The binder covered a largely helical surface of a B12-binding domain containing protein from Heliomicrobium modesticaldum, where a patch of nonpolar side chains lay beside more polar stretches and several loops.

Target sequence: MNRINVAQEHYCSAATQMIMAQLYPFVFSGPSKNRRLVATSVSGELHEIGIRMVADFLEMDGWDTYYLGASTPAANVVQALRDNNAQVLALSATMTFHVRNVEDMIRVVRAAKDVGNVKIMVGGYPFNIEKDLWRQVGADAYAADALAAVDTANRLVTGE

The starting design was a minibinder of 64 residues with two helices: MSEMEYADFLKWKVNQDFKYLDGHEIFNPDNKEVKEIVKEIKEELKEIEELLDEVEEELKEAAQ

Structure prediction before any mutation:
């Protein structure tokens, strides 16, 4: 590189960090809709901005969002749904090999008697390139990006 | 990770930053402070995007 210079990589990372820091106060400025969502990723942290963007946009739309760390065990996801009285679970996957982890998560959540009817929305690259995959893993809906995720979450709770 | 894959990753990262900024304007359309922050950061991101485009073109030419 002539490689992508270490300074160029630092600029990209610094820009993302600056954006998050400067705009953080505005994420929580809107009135609450009294709607609750748990968000988690089955992927590693390299792609965390996508699910963080979903959570922040939902917060700005008036939802209370509860972001769980990446690779959160299914039992802990079930407990978070229960503890927060969540109406929607948002799951993201970055790589095709994560799809089985999403399917397994959904199966465990559906089997839990008190939260099995929660609405489940999936997103991420594997679901963008294979149009019926979200149905195959047992989700209730699919969102192509964070803005679509806001619209989809609202529709899921209104029964559309 | 190859140099091309890494360049693609950085371009993807910048694109996610643009989408995040756009969302803040969508959800806070009348907030002057948000608009000013978004405008300033978008100018910086455009410069970074242009640099990454140049790097990608150089890598493509070297691969031919």
């Amino acid at each position: 590189m002539n490689r992508i210079n270490v300074a160029q990589e630092h600029y990209c990372s610094a820009a993302t960090q600056m954006i998050m820091a400067q705009l953080y106060p505005f994420v929580f400025s809107g009135p609450s809709k009294n709607r609750r969502l748990v968000a988690t990723s089955v992927s590693g942290e390299l792609h965390e901005i996508g699910i963080r963007m979903v959570a922040d946009f939902l917060e700005m739309d008036g939802w209370d969002t509860y972001y769980l760390g990446a690779s959160t065990p299914a039992a802990n996801v079930v407990q978070a749904l229960r503890d927060n009285n969540a109406q929607v679970l948002a799951l993201s996957a970055t790589m095709t090999f994560h799809v089985r982890n999403v399917e397994d998560m959904i199966r465990v959540v559906r089997a839990a008697k008190d939260v099995g009817n929660v609405k489940i929305m999936v997103g991420g690259y594997p679901f963008n390139i294979e149009k019926d995959l979200w149905r195959q893993v047992g989700a209730d809906a699919y969102a192509a990006d964070a803005l679509a995720a806001v619209d989809t979450a609202n529709r899921l709770v209104t029964g559309e | 990770m190859s140099e091309m894959e890494y360049a693609d990753f950085l371009k993807w990262k910048v694109n996610q930053d643009f989408k995040y900024l756009d969302g803040h304007e969508i959800f806070n359309p009348d907030n002057k402070e948000v608009k000013e922050i978004v405008k300033e950061i978008k100018e910086e991101l455009k410069e970074i995007e242009e640099l990454l485009d140049e790097v990608e073109e150089e890598l493509k030419e070297a691969a031919q």

The binder's first helix ran from I4 and E9 of the target, past S13 and T16, to the patch around I19, M20, L23, M53, F57 and M60. Its second helix returned along target F26, I19, Y11 and I4. All structures and outcomes described here were computed, and experiments might show something different. Each variant was made from, and compared with, the best design so far, called the incumbent.

The first substitution was Y20F. The binder's Y20 lay against target I19, M20, M53, D56 and F57 and formed a hydrogen bond with D56. The variant scored above the starting design and became the incumbent. F20 gave up D56, kept the nonpolar contacts and added target L23, while binder Y6 and D8 gained hydrogen bonds to target E9 and Y125, respectively. A plain ring probably suited this hydrophobic site because burying a hydroxyl can cost more than its hydrogen bond repays.

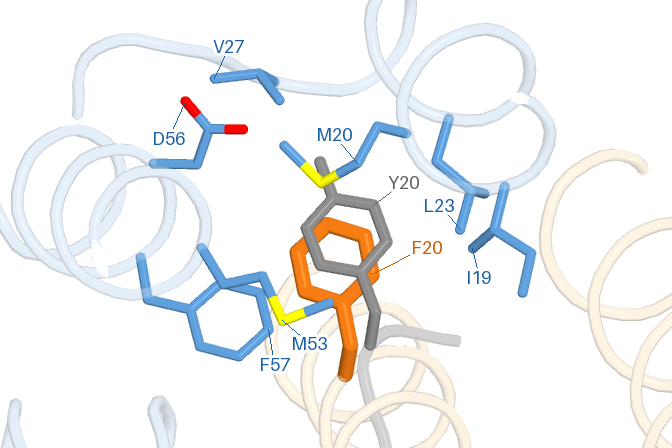
Y20F, with the old side chain in gray, the new one in orange and target residues, including I19, L23, D56 and F57, in blue. Dashes in these pictures mark polar contacts in a single prediction; the discussion ignores those that don't recur across predictions.

N28Q lengthened a residue in the binder's connecting loop that hydrogen-bonded to the backbone of target F26. This variant ranked far lower and could not be placed reliably on the target. The extra methylene may have carried the amide past its partner or disturbed the turn between the helices.

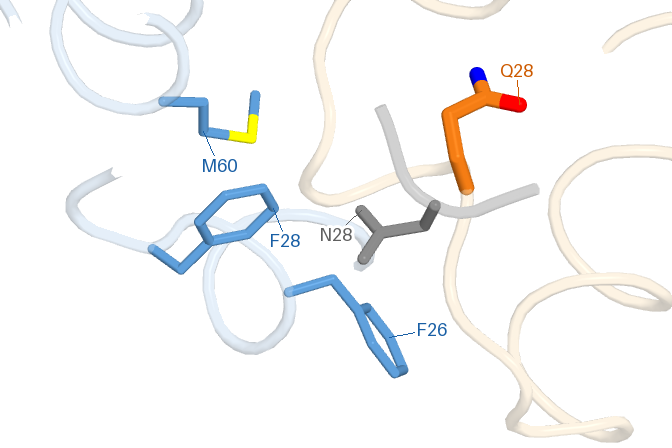
N28Q, laid onto the incumbent's pose, near target F26, F28 and M60.

In the first helix, D17Y replaced an aspartate that hydrogen-bonded to target T16 and touched I19. The result was expected to be a much weaker binder, and no dependable binding arrangement emerged. A bulky ring presumably could not reproduce the close polar contact of a short carboxylate.

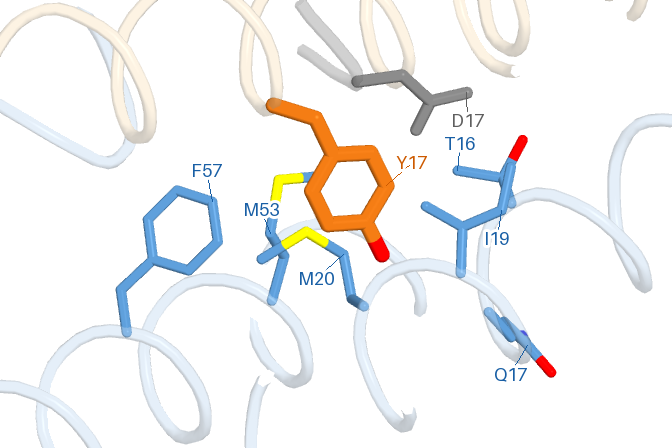
D17Y with target T16, I19, M20 and M53.

E58F put an aromatic ring near the end of the second helix, where the glutamate had no persistent contact with the target. It scored far below the incumbent, and its position on the target was uncertain. The interface contacts did not explain this loss.

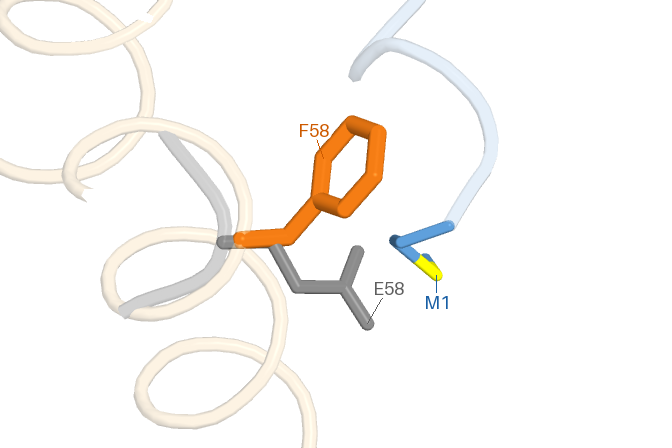
E58F, superimposed on the incumbent's pose, with target M1.

The next variant combined G23L, I37W and I41L. In the first helix, G23 grazed target F57 and L147; in the second, I37 rested on target L23 and F26, and I41 on I19. The modelled interface deteriorated. The leucine at 23 reached target F57, A146 and L147, the tryptophan met Q22 and L23, and the leucine at 41 met M18 and I19. Binder F20, however, lost target I19, M20 and L23, suggesting that the substitutions together shifted this ring from its seat.

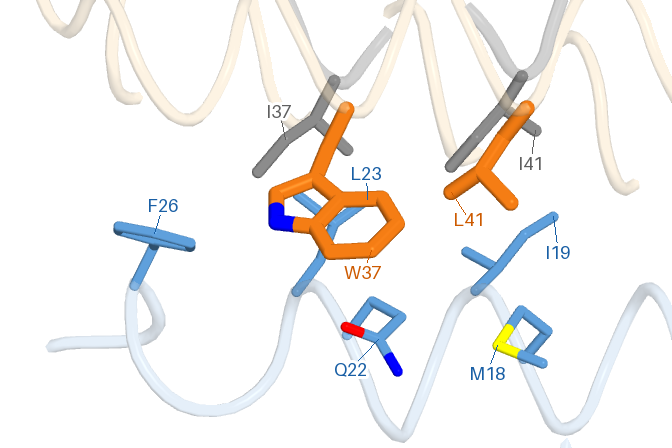
I37W and I41L beside target M18, I19, Q22, L23 and F26.

Q16H, D17L and I41E were then tried together. Binder Q16 hydrogen-bonded to the backbone of target A144 and touched D145, D17 bonded to target T16, and I41 contacted target I19. The variant ranked lower. H16 moved to target M53, L17 stayed against target T16 and I19 without the hydrogen bond, and E41 added a bond to target Q22. The polar contacts lost from the first helix may have outweighed that gain, although no substitution was tested alone.

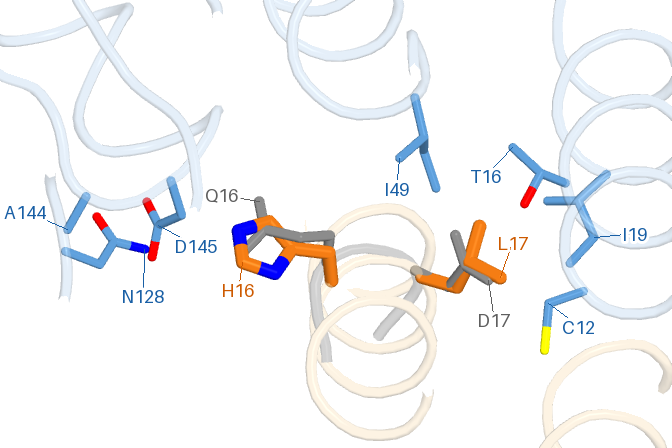
Q16H and D17L with target T16, I19, A144 and D145.

L10K, F20Y and H24R all altered the first helix. L10 touched target I4, E9 and C12, F20 occupied the hydrophobic patch, and H24 lay against target L23 and F57. This combination scored far below the incumbent. K10 lost target I4, Y20 regained the bond to target D56, and R24 bonded to the backbone of target L23 and F26, while binder N28 lost its own bond to F26. Restoring tyrosine probably contributed, given the first comparison, and placing charges on partly nonpolar surfaces may have added to the cost.

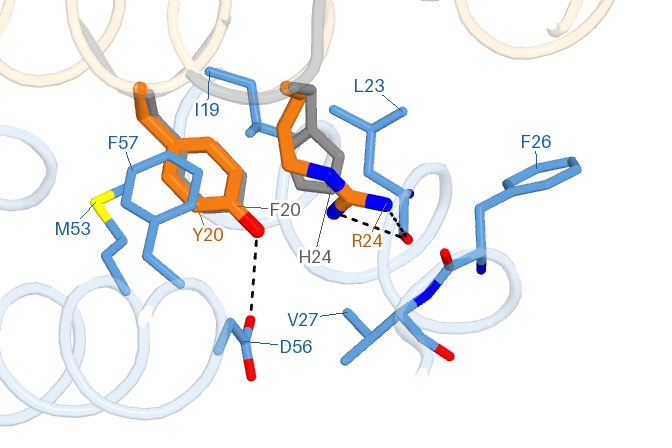
F20Y and H24R among target L23, F26, M53, D56 and F57.

F9W enlarged a ring in the first helix that sat against target T94, M95 and Y125. The variant ranked far lower, with no trustworthy placement on the target. The space between these target loops may have accommodated a phenyl ring but not the larger indole.

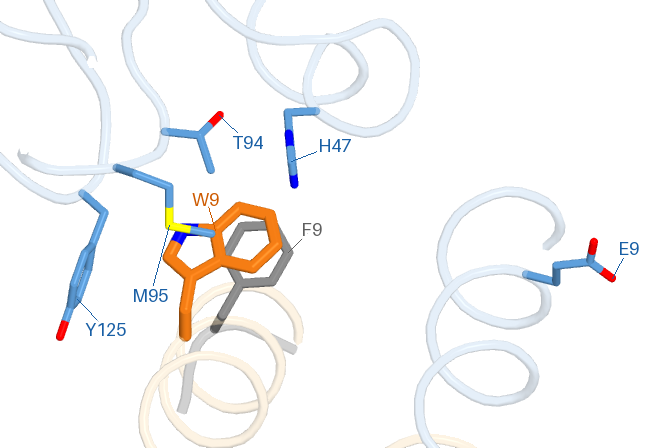
F9W with target T94, M95 and Y125.

Another variant carried M1Q, E3S and H24F. The binder's M1 touched target M95, E3 brushed target R3 and I4, and H24 contacted target L23 and F57. It scored about level with the incumbent, which was retained. Q1 made no lasting contact, S3 hydrogen-bonded to target N2 and the backbone of target M1, and F24 spread over target I19, L23, V27, F57 and M60. Binder F20 meanwhile traded target I19, M20 and L23 for G50 and A146, so gains and losses may have cancelled.

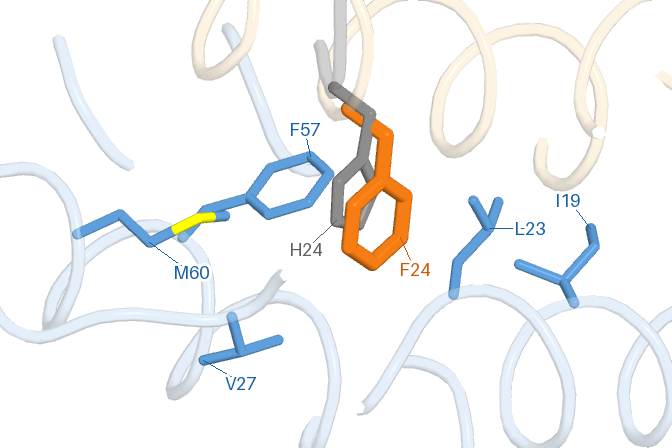
H24F with target I19, L23, V27, F57 and M60.

At the end of the first helix, F27M replaced a ring that lay on target F28, F57, M60 and D61. The ranking was essentially unchanged, and the substitution was not kept. Methionine covered much the same surface, exchanging target F28 for L147, which suggested that nonpolar bulk mattered more here than aromaticity.

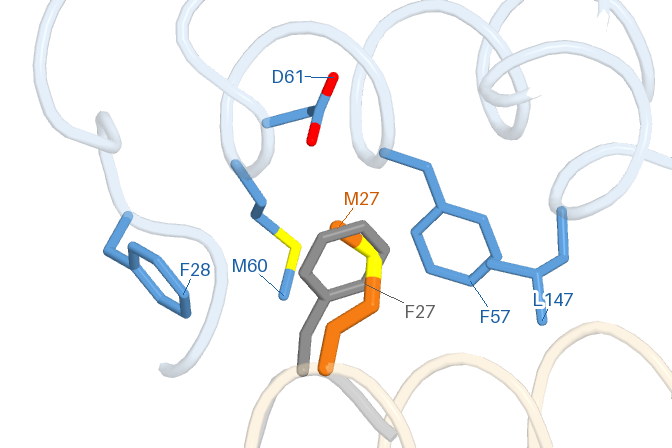
F27M beside target F28, F57, M60, D61 and L147.

Y6K, N28Y and E44Y spanned both helices and the loop. Y6 touched target I4 and N5 and hydrogen-bonded to E9, N28 bonded to the backbone of target F26, and E44 had no regular partner. The modelled interface deteriorated sharply. K6 kept only target I4, whereas Y28 bonded to the backbone of target F26 and F28, and Y44 lay on target Y11, A15 and M18. The new contacts may have failed to offset the loss of Y6 or strain in the loop, but these causes could not be separated.

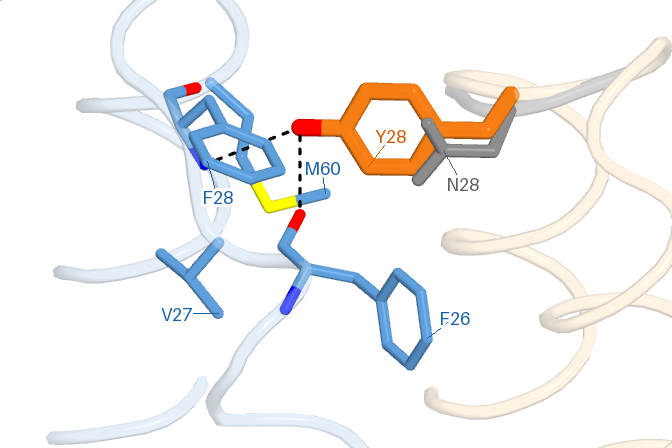
N28Y with target F26, V27, F28 and M60.

D8W replaced a first-helix aspartate that touched and hydrogen-bonded to target Y125. The variant was expected to be a far weaker binder. W8 found no stable partner and the binder shifted, losing the bond from Y6 to target E9 and the contacts of F9 with target Y125 and L10 with target C12. The aspartate had probably helped hold this end of the helix in register.

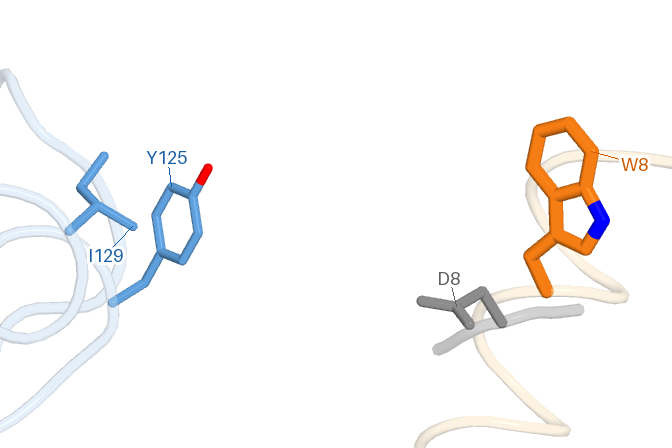
D8W with target Y125 and I129.

V34L, L51E and V55I all lay in the second helix. V34 touched target F26, L51 had no consistent contact, and V55 touched target I4. The variant ranked higher and became the incumbent, carrying all three substitutions forward with Y20F. L34 stayed on target F26, E51 skimmed target Y11, and I55 reached target R3 as well as I4. Binder E3 also settled against target N2 and I4 and bonded to the backbone of R3. A closer fit to the target's N-terminal segment was a plausible cause, though no single substitution could be credited.

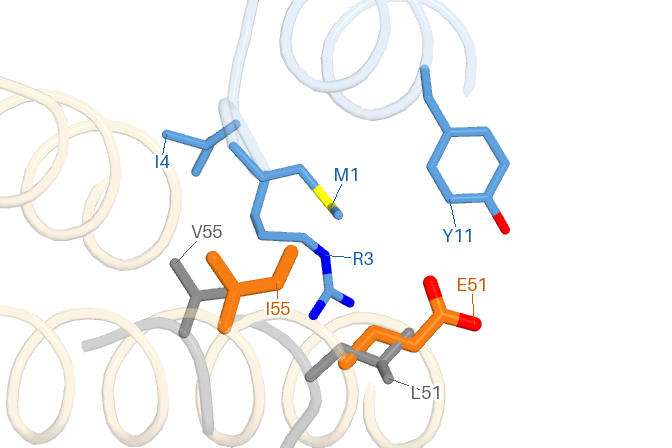
V55I and L51E with target M1, R3, I4 and Y11.

H24Y, N31I and I55Y followed. H24 contacted target L23 and F57, the loop residue N31 touched target F26, and I55 lay on target R3 and I4. This variant scored far below the new incumbent. Y24 exchanged target F57 for V27 and M60, and I31 remained on target F26, but Y55 only grazed target M1 and N5. Binder E3 also lost its recently gained contacts, so release of the target's N-terminal segment may have explained part of the decline.

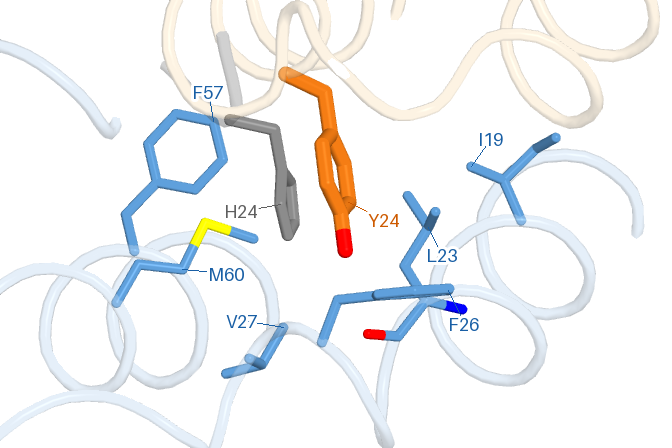
H24Y among target L23, V27, F57 and M60.

E3F, I26Y and F27Y changed both ends of the first helix. E3 engaged target N2, R3 and I4, I26 lightly touched target L147, and F27 covered target F28, F57, M60, D61 and L147. The variant ranked lower. Y26 rested on target L147 and Y27 added a hydrogen bond to target D61, but F3 touched only target M1. Losing the contacts of E3 may have been costly, as may burying a hydroxyl at position 27.

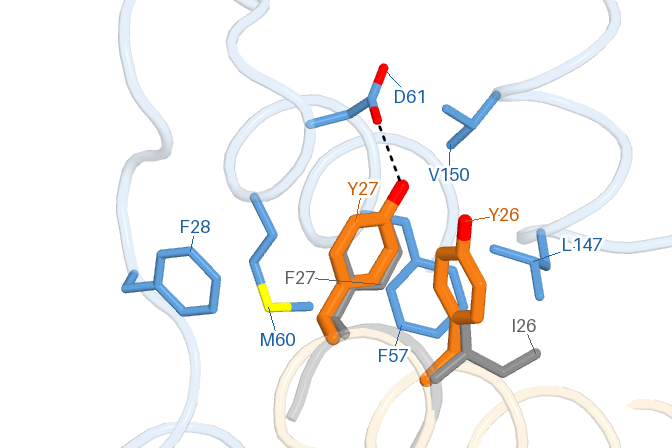
F27Y and I26Y with target F57, M60, D61 and L147.

D53N removed a charge from a second-helix position that made no sustained contact with the target. It ranked about equal to the incumbent and was not carried forward. The asparagine also stayed clear of the target, consistent with a mild change outside the interface.

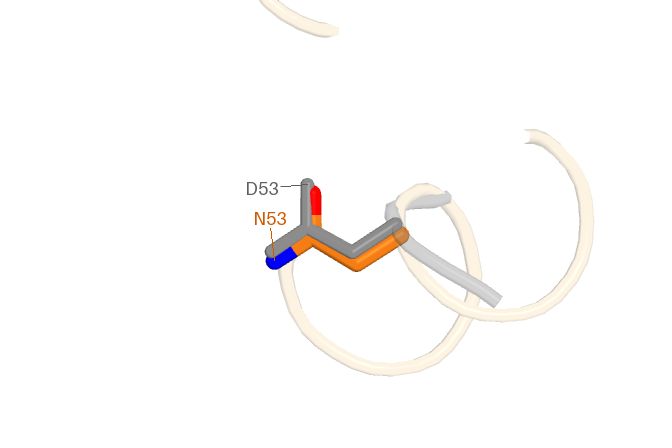
D53N, with no target residue close enough to be drawn.

E5I, D8Y and F27Y were combined in the first helix. E5 brushed target Y125, D8 hydrogen-bonded to it, and F27 lay on the surface around target F57 and M60. The variant scored far below the incumbent, and its binding arrangement could not be predicted with confidence. The earlier D8W result made the replacement of D8 a likely contributor, without clearing the other substitutions.

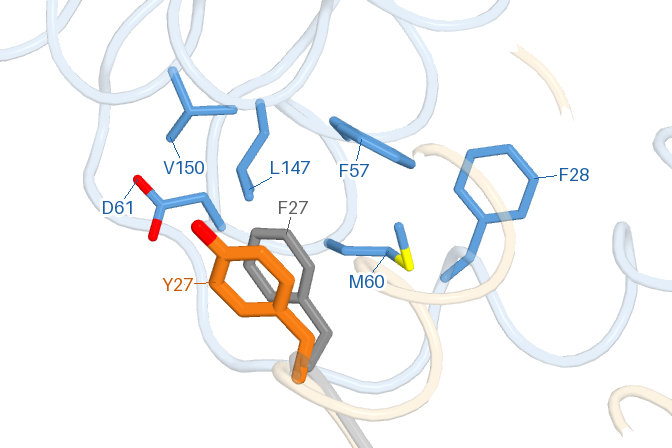
F27Y beside target F28, F57, M60, D61 and L147.

The best design overall carried Y20F, V34L, L51E and V55I. It ranked higher than the starting design, and its interface was predicted with confidence.

Final sequence: MSEMEYADFLKWKVNQDFKFLDGHEIFNPDNKELKEIVKEIKEELKEIEEELDEIEEELKEAAQ

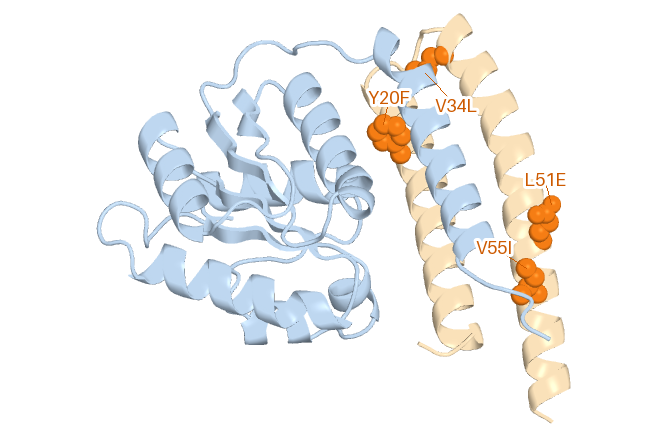
The final complex, with the target in pale blue, the binder in pale orange and side chains that differ from the start as orange spheres.

The predictions favored a binder whose first helix carried most of the interface, with nonpolar side chains on the patch around target I19, L23, F57 and M60. Phenylalanine was preferred to tyrosine at binder position 20, and either phenylalanine or methionine served at 27. At position 9, against the target loops bearing M95 and Y125, phenylalanine was strongly preferred to tryptophan. Short hydrogen-bonding side chains were favored at binder D8, D17 and N28, which faced target Y125, T16 and the backbone of F26, respectively.

Combined substitutions gave less certain support for keeping binder Y6, L10 and Q16, for holding the target's N-terminal segment with E3 and an aliphatic residue at 55, and for the set of L34, E51 and I55. The changes to avoid were large aromatic residues in place of binder D8, D17 or E58, a longer amide at 28 and a larger ring at 9. Added bulk often created contacts without improving the modelled interface, particularly when existing contacts were lost in exchange.